The target was a phosphoesterase from unclassified Candidatus Altiarchaeales, possibly a single domain of that protein.

Target sequence: MTKIGIISDTHIPTAAEEIPEPVLDEFSNVDEILHAGDFVSIEVLNILRDIAPTTGVKGNMDLFEVKMPAYRELKIGDLKIGLIHNAGSYRENPVKNPLNLAKSKGVDVLVYGHTHARFMKKIDDILLLNPGSPTSADSMGFMTAEICGKEIKVNIFEI

Starting minibinder sequence: MKKEDLEKYAAKFASNMANKFGEAGEMAVKLAEKIIKNVDKLSPEARREIARKLMKVNDIGEDTDDEKEMIRLMKKLIKDVEEIIASQ

Co-folded model of the target and the binder:
Amino acid sequence: MTKIGIISDTHIPTAAEEIPEPVLDEFSNVDEILHAGDFVSIEVLNILRDIAPTTGVKGNMDLFEVKMPAYRELKIGDLKIGLIHNAGSYRENPVKNPLNLAKSKGVDVLVYGHTHARFMKKIDDILLLNPGSPTSADSMGFMTAEICGKEIKVNIFEI
Amino acid sequence: MKKEDLEKYAAKFASNMANKFGEAGEMAVKLAEKIIKNVDKLSPEARREIARKLMKVNDIGEDTDDEKEMIRLMKKLIKDVEEIIASQ
Repeated sequence: MTKIGIISDTHIPTAAEEIPEPVLDEFSNVDEILHAGDFVSIEVLNILRDIAPTTGVKGNMDLFEVKMPAYRELKIGDLKIGLIHNAGSYRENPVKNPLNLAKSKGVDVLVYGHTHARFMKKIDDILLLNPGSPTSADSMGFMTAEICGKEIKVNIFEI
Repeated sequence: MKKEDLEKYAAKFASNMANKFGEAGEMAVKLAEKIIKNVDKLSPEARREIARKLMKVNDIGEDTDDEKEMIRLMKKLIKDVEEIIASQ
């Protein structure tokens, strides 16, 4: 069983000065952290990497010193996980573009951000996960997940 | 929010807008220059307020190709930022 932290759109120092304490508390026991972009300072990445191995992708507003690819894939347990910041327009249909992207990449789980709006839905055996933002959202939050083989249990945290 | 953080953020905003838009991009470059020129007189709270306004416009700009919409948003953003600077 692998426990992961899932976070996005921290927007530090633009939306908040520091990573919220609940994030640090819950991530203290994870095996790895996924960050879906818009850190926006490299210091956020450094802090998270002091806690656990952290895989990140570059968001639209990340400062120039944040050197991250736009898309990454990981295998955790038997799950193939895609990580991207912007999974496409969500204004009319929050499922269509993220689902099409996940299918095109052949992943079991797509983790993304950008919208600052928490979203979780399983469709066509694909799990779409957007943790929202812990600092800049109407409902601030983040996630953890526990993975065993092909099974995943997501825990949602509200701040 | 540190002065250096806002300077970098404004430059990033201008780069994003200029890479995607014409007139709205030019407006963003000029706004970034004004922010940087005035950064020394901004309080930490004013700097963060400006950064949040840039963030909101940038997010809309990432999700649309409508130049006219972005020009309207940039006009409002410039007015709002100029009012913050003038209040300092």

All structures and effects on binding described here came from computation, and none was measured experimentally.

## Variant 1: M17E

Binder M17, in helix 1, had no persistent contact with the target and was replaced by glutamate. The predicted effect on binding was positive, and the variant became the working design. The new glutamate also stayed clear of the target, although binder K12 gained a contact with target M61. Any benefit was probably indirect, perhaps a small adjustment in how helix 1 lay against the target.

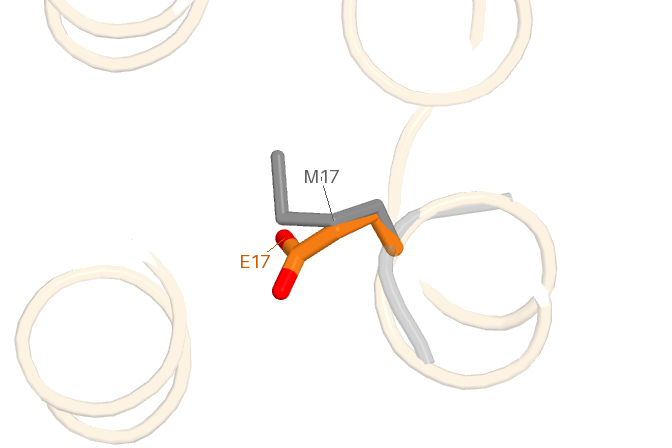
M17E is shown with no target residue near enough to draw; close-ups show the old side chain in gray, the new one in orange and target residues in blue. The close-ups each come from a single predicted structure, whose polar contacts are dashed; the description keeps to bonds found in a majority of the models.

## Variant 2: F13Y

Binder F13, in helix 1, only grazed target M61. Its replacement by tyrosine was probably a neutral change for predicted binding and was not kept. Y13 grazed M61 in the same way, suggesting that the added hydroxyl neither found a partner nor got in the way.

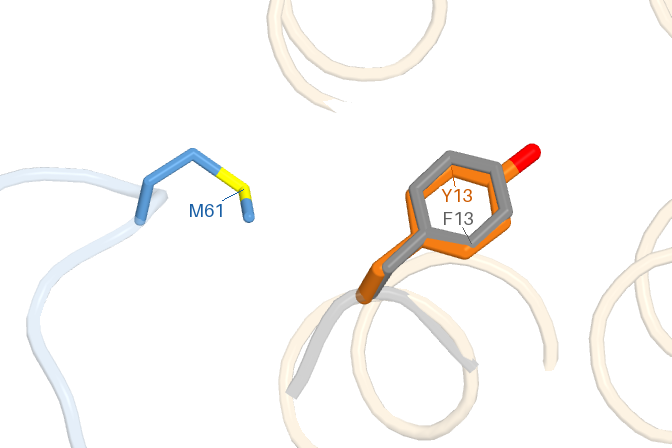
F13Y is shown with target M61.

## Variant 3: D5G

Binder D5, early in helix 1, rested against target P13. With glycine there, the modelled hold on the target was looser, and D5 was retained. G5 made no lasting target contact. Removing the side chain probably left P13 less covered, and the flexibility of glycine may also have weakened the helix.

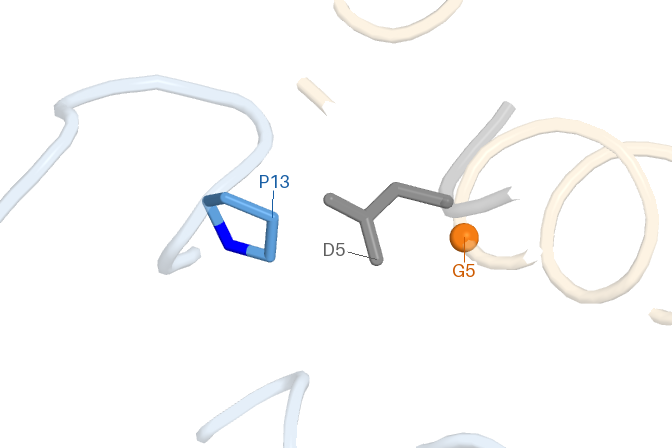
D5G is shown with target P13.

## Variant 4: K8L, K12P and S15P

These replacements all fell in helix 1. Binder K8 lay against target L63 and formed a salt bridge with E65. Binder K12 contacted target M61 and F64 near the similarly charged K58, while binder S15 brushed target F64.

The variant was predicted to bind far less strongly than the working design and was dropped. It could not be placed reliably on the target. Proline lacks the backbone NH needed for helical hydrogen bonding, so the prolines may have distorted helix 1, and leucine could not have kept the salt bridge. These effects were not separable.

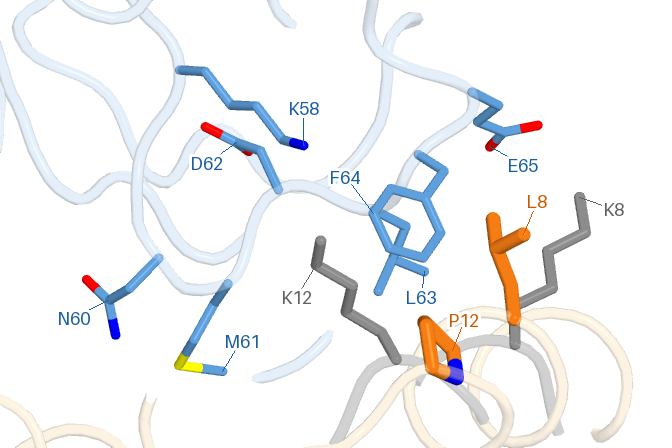
K8L and K12P are shown with target K58 and the stretch from N60 to E65.

## Variant 5: A46S and N58D

In helix 3, binder A46 had no regular target partner, and binder N58 lay against target M61. The pair of replacements was classed as reducing predicted affinity and was not adopted.

S46 remained out of contact. D58 kept the M61 contact and added a hydrogen bond to target N60, while binder R52 gained one to the backbone of target A15. These gains did not explain the result. Possible costs were a partly buried charge at position 58 and the lower helix propensity of serine.

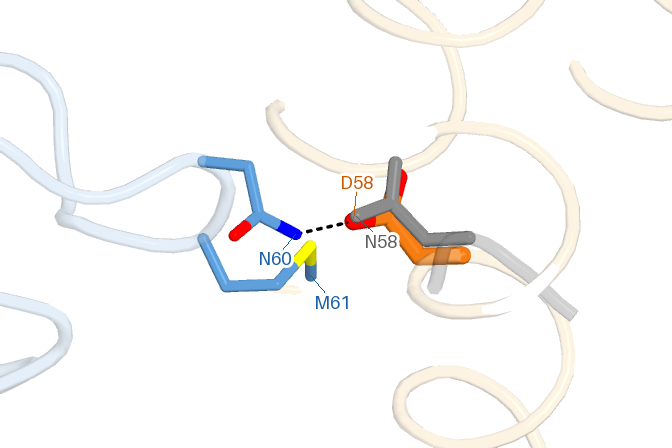
N58D is shown with target N60 and M61.

## Variant 6: D5N, K8G and N16A

Along helix 1, binder D5 touched target P13, binder K8 engaged target L63 and E65, and binder N16 hydrogen-bonded to the backbone of target N60. Together, the replacements severely compromised computed affinity and were discarded.

N5 kept P13 and also reached L63, but G8 lost the salt bridge and scarcely met L63, and A16 had no stable contact. Elsewhere, binder M1 lost its backbone hydrogen bond to target E17, binder M55 lost target H116, and binder D59 was no longer close to target D38. Removing polar anchors from helix 1 may have shifted the whole binder.

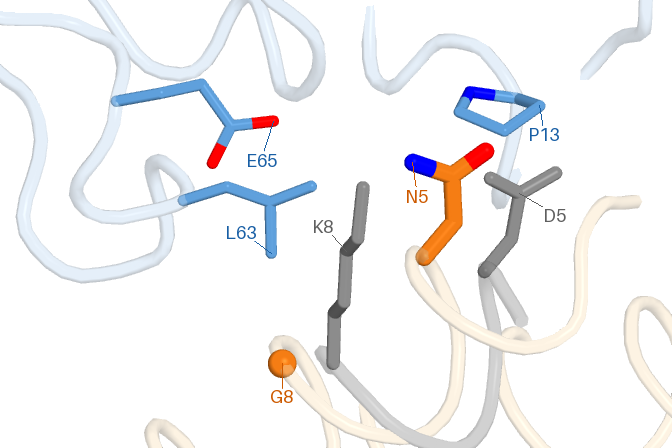
D5N and K8G are shown with target P13, L63 and E65.

## Variant 7: R48G, M55G and E62R

These positions ran along helix 3. Binder R48 contacted target T14, formed a salt bridge with target E17 and hydrogen-bonded to the backbone of P13. Binder M55 lay against target H11 and H116, and binder E62 against target N60 and H114.

The predicted effect on binding was strongly negative, and the working design was unchanged. No dependable binding arrangement emerged. The glycines removed long contacting side chains and probably destabilized the helix, while E62R reversed a charge, so no single cause could be assigned.

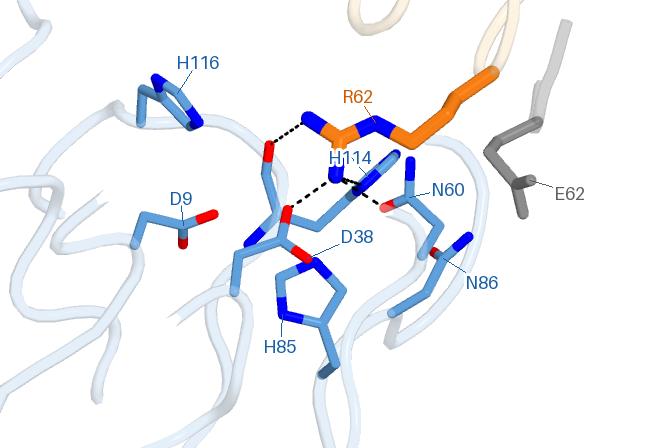
E62R is shown with target D9, D38, N60, H85, N86, H114 and H116.

## Variant 8: Y9R

Binder Y9, in helix 1, nestled among target T14, V40, M61 and L63. With arginine in its place, the design was probably a much worse binder by prediction and was set aside. Its position on the target was uncertain. This largely nonpolar patch likely suited a broad aromatic ring and offered little compensation for burying a positive charge.

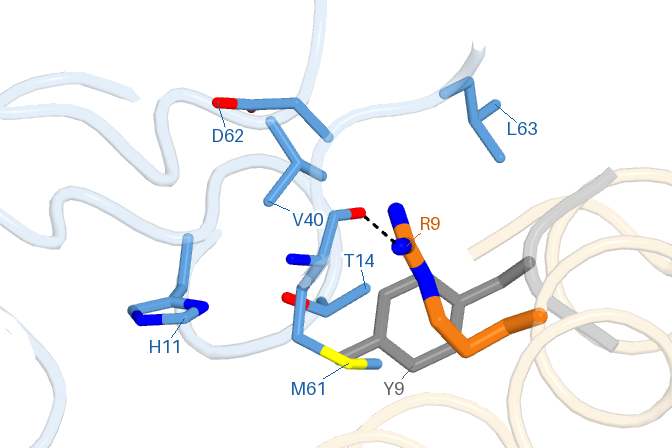
Y9R is shown with target H11, T14, V40, M61, D62 and L63.

## Variant 9: R52K and D59Y

In helix 3, binder R52 had no consistent target contact. Binder D59 hydrogen-bonded to target N60 and touched H114, close to the similarly charged target D38. With both replacements, the modelled grip on the target was much looser, and neither was kept.

K52 reached target A15. Y59 contacted target Y90, H114 and T115 and hydrogen-bonded to Y90, but no longer to N60. Binder D63 gave up its hydrogen bond to target H114, gaining contact with Y90 and a salt bridge with R91. The bulky ring may have drawn this end of the helix toward less suitable partners.

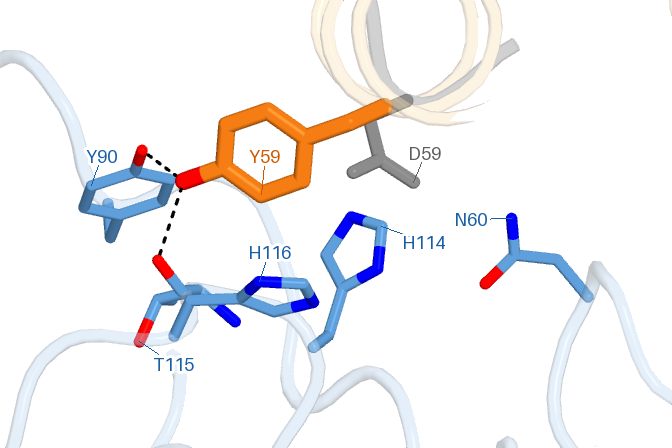
D59Y is shown with target N60, Y90, H114, T115 and H116.

## Variant 10: M55R and K56I

In helix 3, binder M55 rested on target H11 and H116, while its neighbor K56 had no sustained target contact. The variant was predicted to bind more strongly than the working design, and both replacements were carried forward.

R55 preserved the histidine contacts and added a hydrogen bond to target S136, whereas I56 stayed off the interface. Arginine plausibly offered the reach of methionine with a polar tip, although a contribution from I56 could not be excluded.

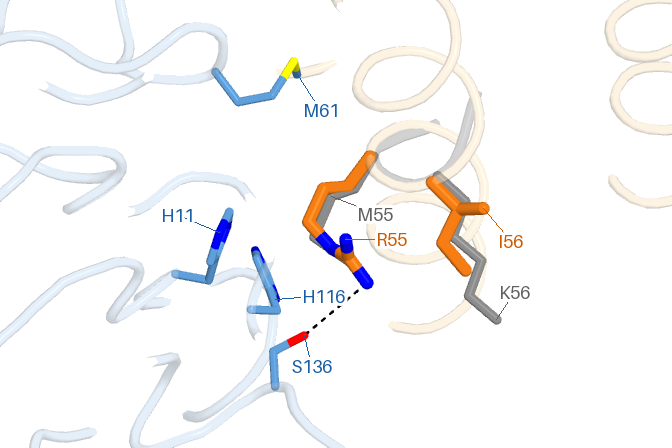
M55R and K56I are shown with target H11, M61, H116 and S136.

## Variant 11: R55A

Binder R55, which contacted target H11 and H116 and hydrogen-bonded to S136, was shortened to alanine. The replacement was rated as sharply reducing predicted affinity, so R55 stayed.

A55 did not engage the target. Binder Y9 also lost target L63, and binder R48 lost target T14 and A15. Because alanine favors helices, the missing side chain was a likelier cause than misfolding, and it appeared to help seat both contacting helices.

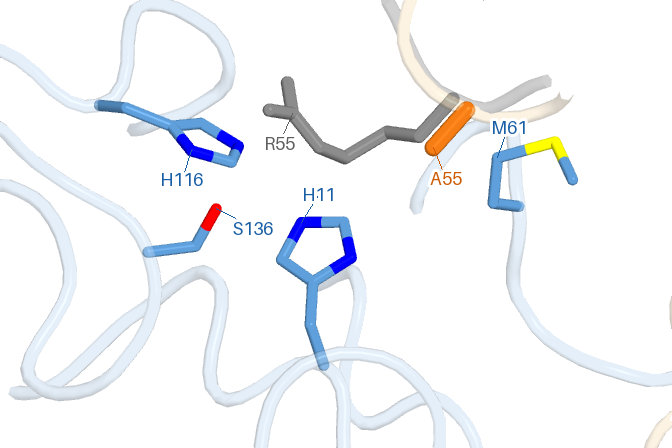
R55A is shown with target H11, M61, H116 and S136.

## Variant 12: Y9S

Serine replaced binder Y9, whose side chain covered target T14, V40, M61 and L63. The change greatly weakened computed affinity and was rejected. S9 only skimmed T14, M61 and L63 and did not reach V40. Taken with Y9R, this suggested that neither a hydroxyl nor a long side chain could stand in for the aromatic surface.

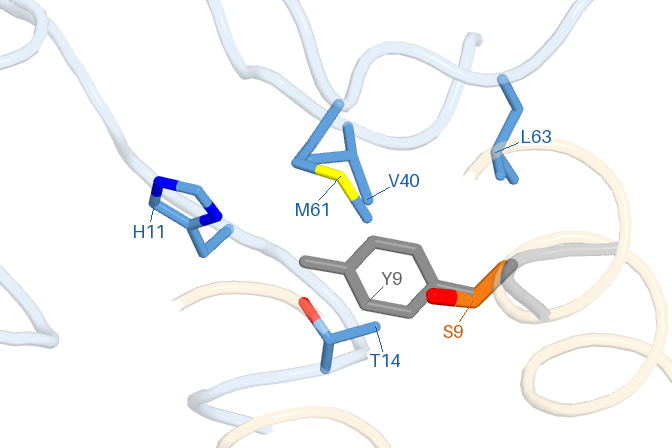
Y9S is shown with target H11, T14, V40, M61 and L63.

## Variant 13: F13V and R55M

Binder F13 lightly touched target M61, and binder R55 engaged target H11, H116 and S136. The predicted effect of the paired replacements on binding was strongly negative, and they were not retained.

V13 sat more fully against M61, but M55 kept only H11. Binder Y9, K12 and R48 lost target L63, F64 and A15, respectively, although binder E62 gained a hydrogen bond to target N86 and binder D63 settled against target H114. Methionine had served at position 55 in earlier working designs, so the smaller, β-branched V13 may have shared responsibility by altering the binder's own packing.

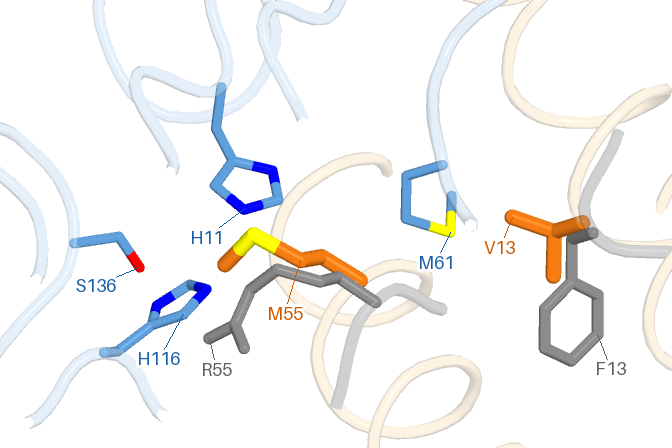
F13V and R55M are shown with target H11, M61, H116 and S136.

## Variant 14: Y9R

Y9R was tested again, now in the design carrying R55 and I56, where binder Y9 still contacted target T14, V40, M61 and L63. Prediction marked it as probably a much poorer binder, and Y9 was kept. Once more, no trustworthy placement was found. The changes in helix 3 apparently could not offset a charge in this nonpolar patch.

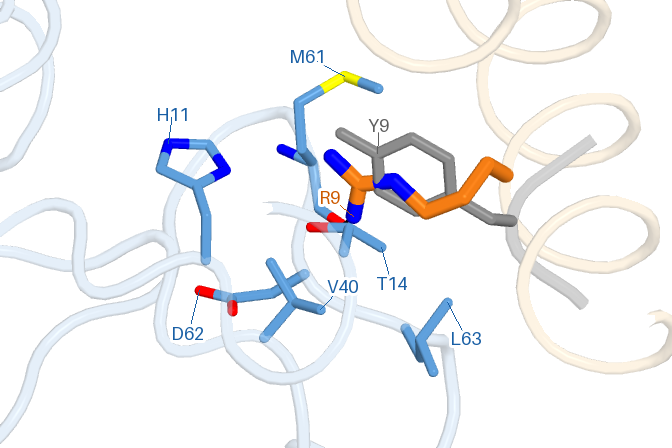
Y9R is shown with target H11, T14, V40, M61, D62 and L63.

## Variant 15: K8R, K12Y and D59N

Binder K8 touched target L63 and paired with E65, and binder K12 lay against target M61 and F64 near K58. Binder D59 engaged target N60 and H114 near D38. With these replacements, the computed hold on the target was far looser, and the variant was abandoned.

The complex could not be modelled with confidence, even though K12Y and D59N each removed a charge lying near a like charge. Tyrosine may have crowded the target loop, or asparagine may have disturbed the polar contacts, but neither was tested alone.

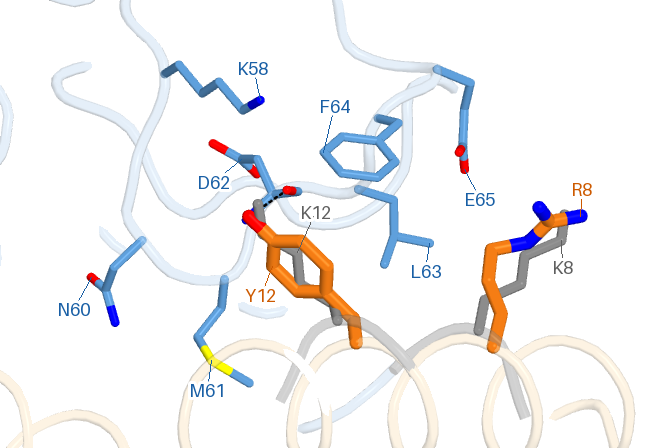
K8R and K12Y are shown with target K58 and the stretch from N60 to E65.

## Variant 16: L6M, K37E and T64S

Binder L6 in helix 1 and K37 in helix 2 had no enduring target contacts, while binder T64, in a loop, grazed target R91. The variant was expected to bind more strongly than the working design and took its place.

None of the new residues made a steady target contact, and binder R48 lost its contact with target A15. The interface therefore did not explain the gain, which may have reflected the binder's internal packing or surface charge.

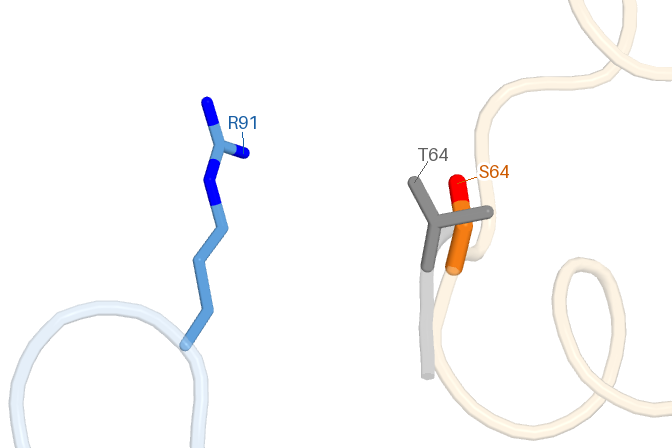
T64S is shown with target R91.

## Variant 17: R48M and E62V

Binder R48 touched target T14 and formed a salt bridge with target E17, while binder E62 lay against target N60 and H114. The pair was classed as neutral for predicted affinity and was not carried forward.

M48 lost the salt bridge but lay along target T14, A15 and A16, and V62 kept N60 and H114. Binder S15 gained contact with target F64, and binder D63 lost a hydrogen bond to target N86. Nonpolar contact may have compensated for the lost polar interactions, although opposing effects of the replacements were also possible.

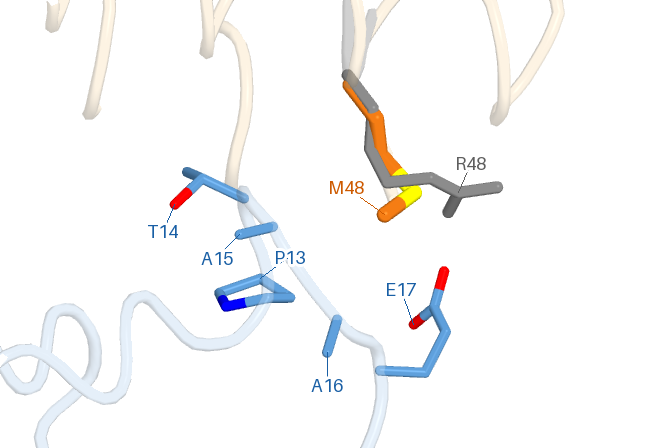
R48M is shown with target P13, T14, A15, A16 and E17.

## Variant 18: K12N

Binder K12 rested against target M61 and F64, close to the positive charge of target K58. Asparagine at this position compromised predicted affinity and was not kept. N12 hydrogen-bonded to the backbone of target D62 but lost the M61 and F64 contacts. The nonpolar stem of lysine was apparently worth more than the new bond and the relief of charge repulsion.

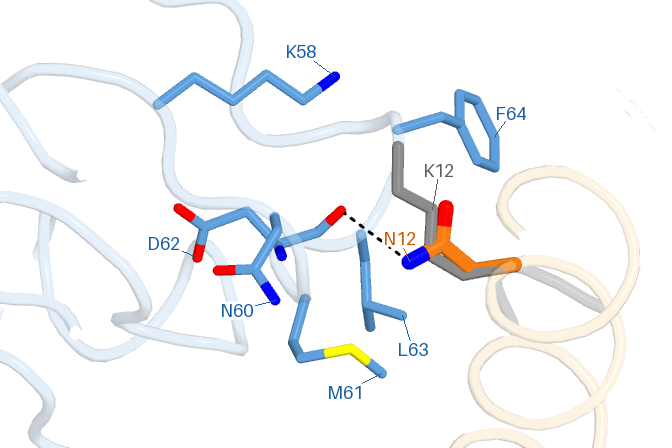
K12N is shown with target K58 and the stretch from N60 to F64.

## The final design

Variant 16 was the best design overall, carrying L6M, M17E, K37E, M55R, K56I and T64S. It was predicted to bind far better than the starting design, with a confidently modelled interface.

Final sequence: MKKEDMEKYAAKFASNEANKFGEAGEMAVKLAEKIIENVDKLSPEARREIARKLRIVNDIGEDSDDEKEMIRLMKKLIKDVEEIIASQ

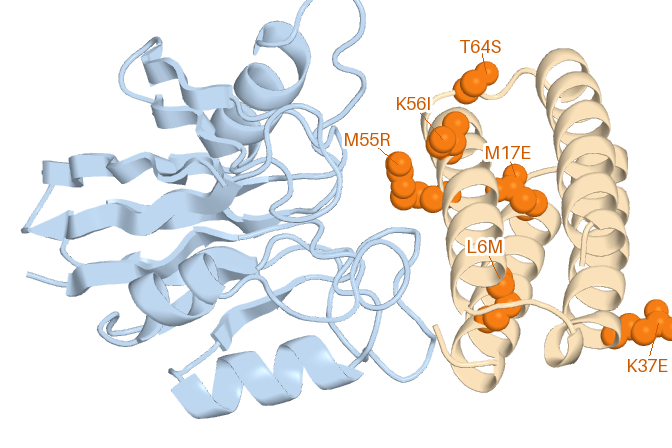
The final complex is shown with the target in pale blue, the binder in pale orange and the side chains that differ from the start as orange spheres.

The predictions favored a binder that laid helices 1 and 3 against the target's loops. In helix 1, they favored an aromatic side chain at position 9 over target T14, V40, M61 and L63, a long stem at position 12 against target M61 and F64, and a side chain at position 5 covering target P13. Binder K8 and N16 supplied polar links to target E65 and N60, although neither was tested alone.

In helix 3, the predictions favored a long side chain at position 55 against target H11 and H116. The best design used arginine, though its hydrogen bond to target S136 was not evident in the final model. Binder D59 and D63 provided hydrogen bonds to target N60, N86 and H114. Positions 48 and 62 accepted nonpolar residues when changed together, so their charges appeared dispensable.

The predictions disfavored a charged or small residue at position 9 and shortened side chains at positions 5, 12 and 55. Variants that put glycine or proline into the contacting helices, or that replaced D59, also fared poorly, mostly in combination with other changes. Adding a hydrogen bond or removing a nearby like charge did not reliably improve predicted binding, and preserving the existing side-chain packing appeared to be the better guide.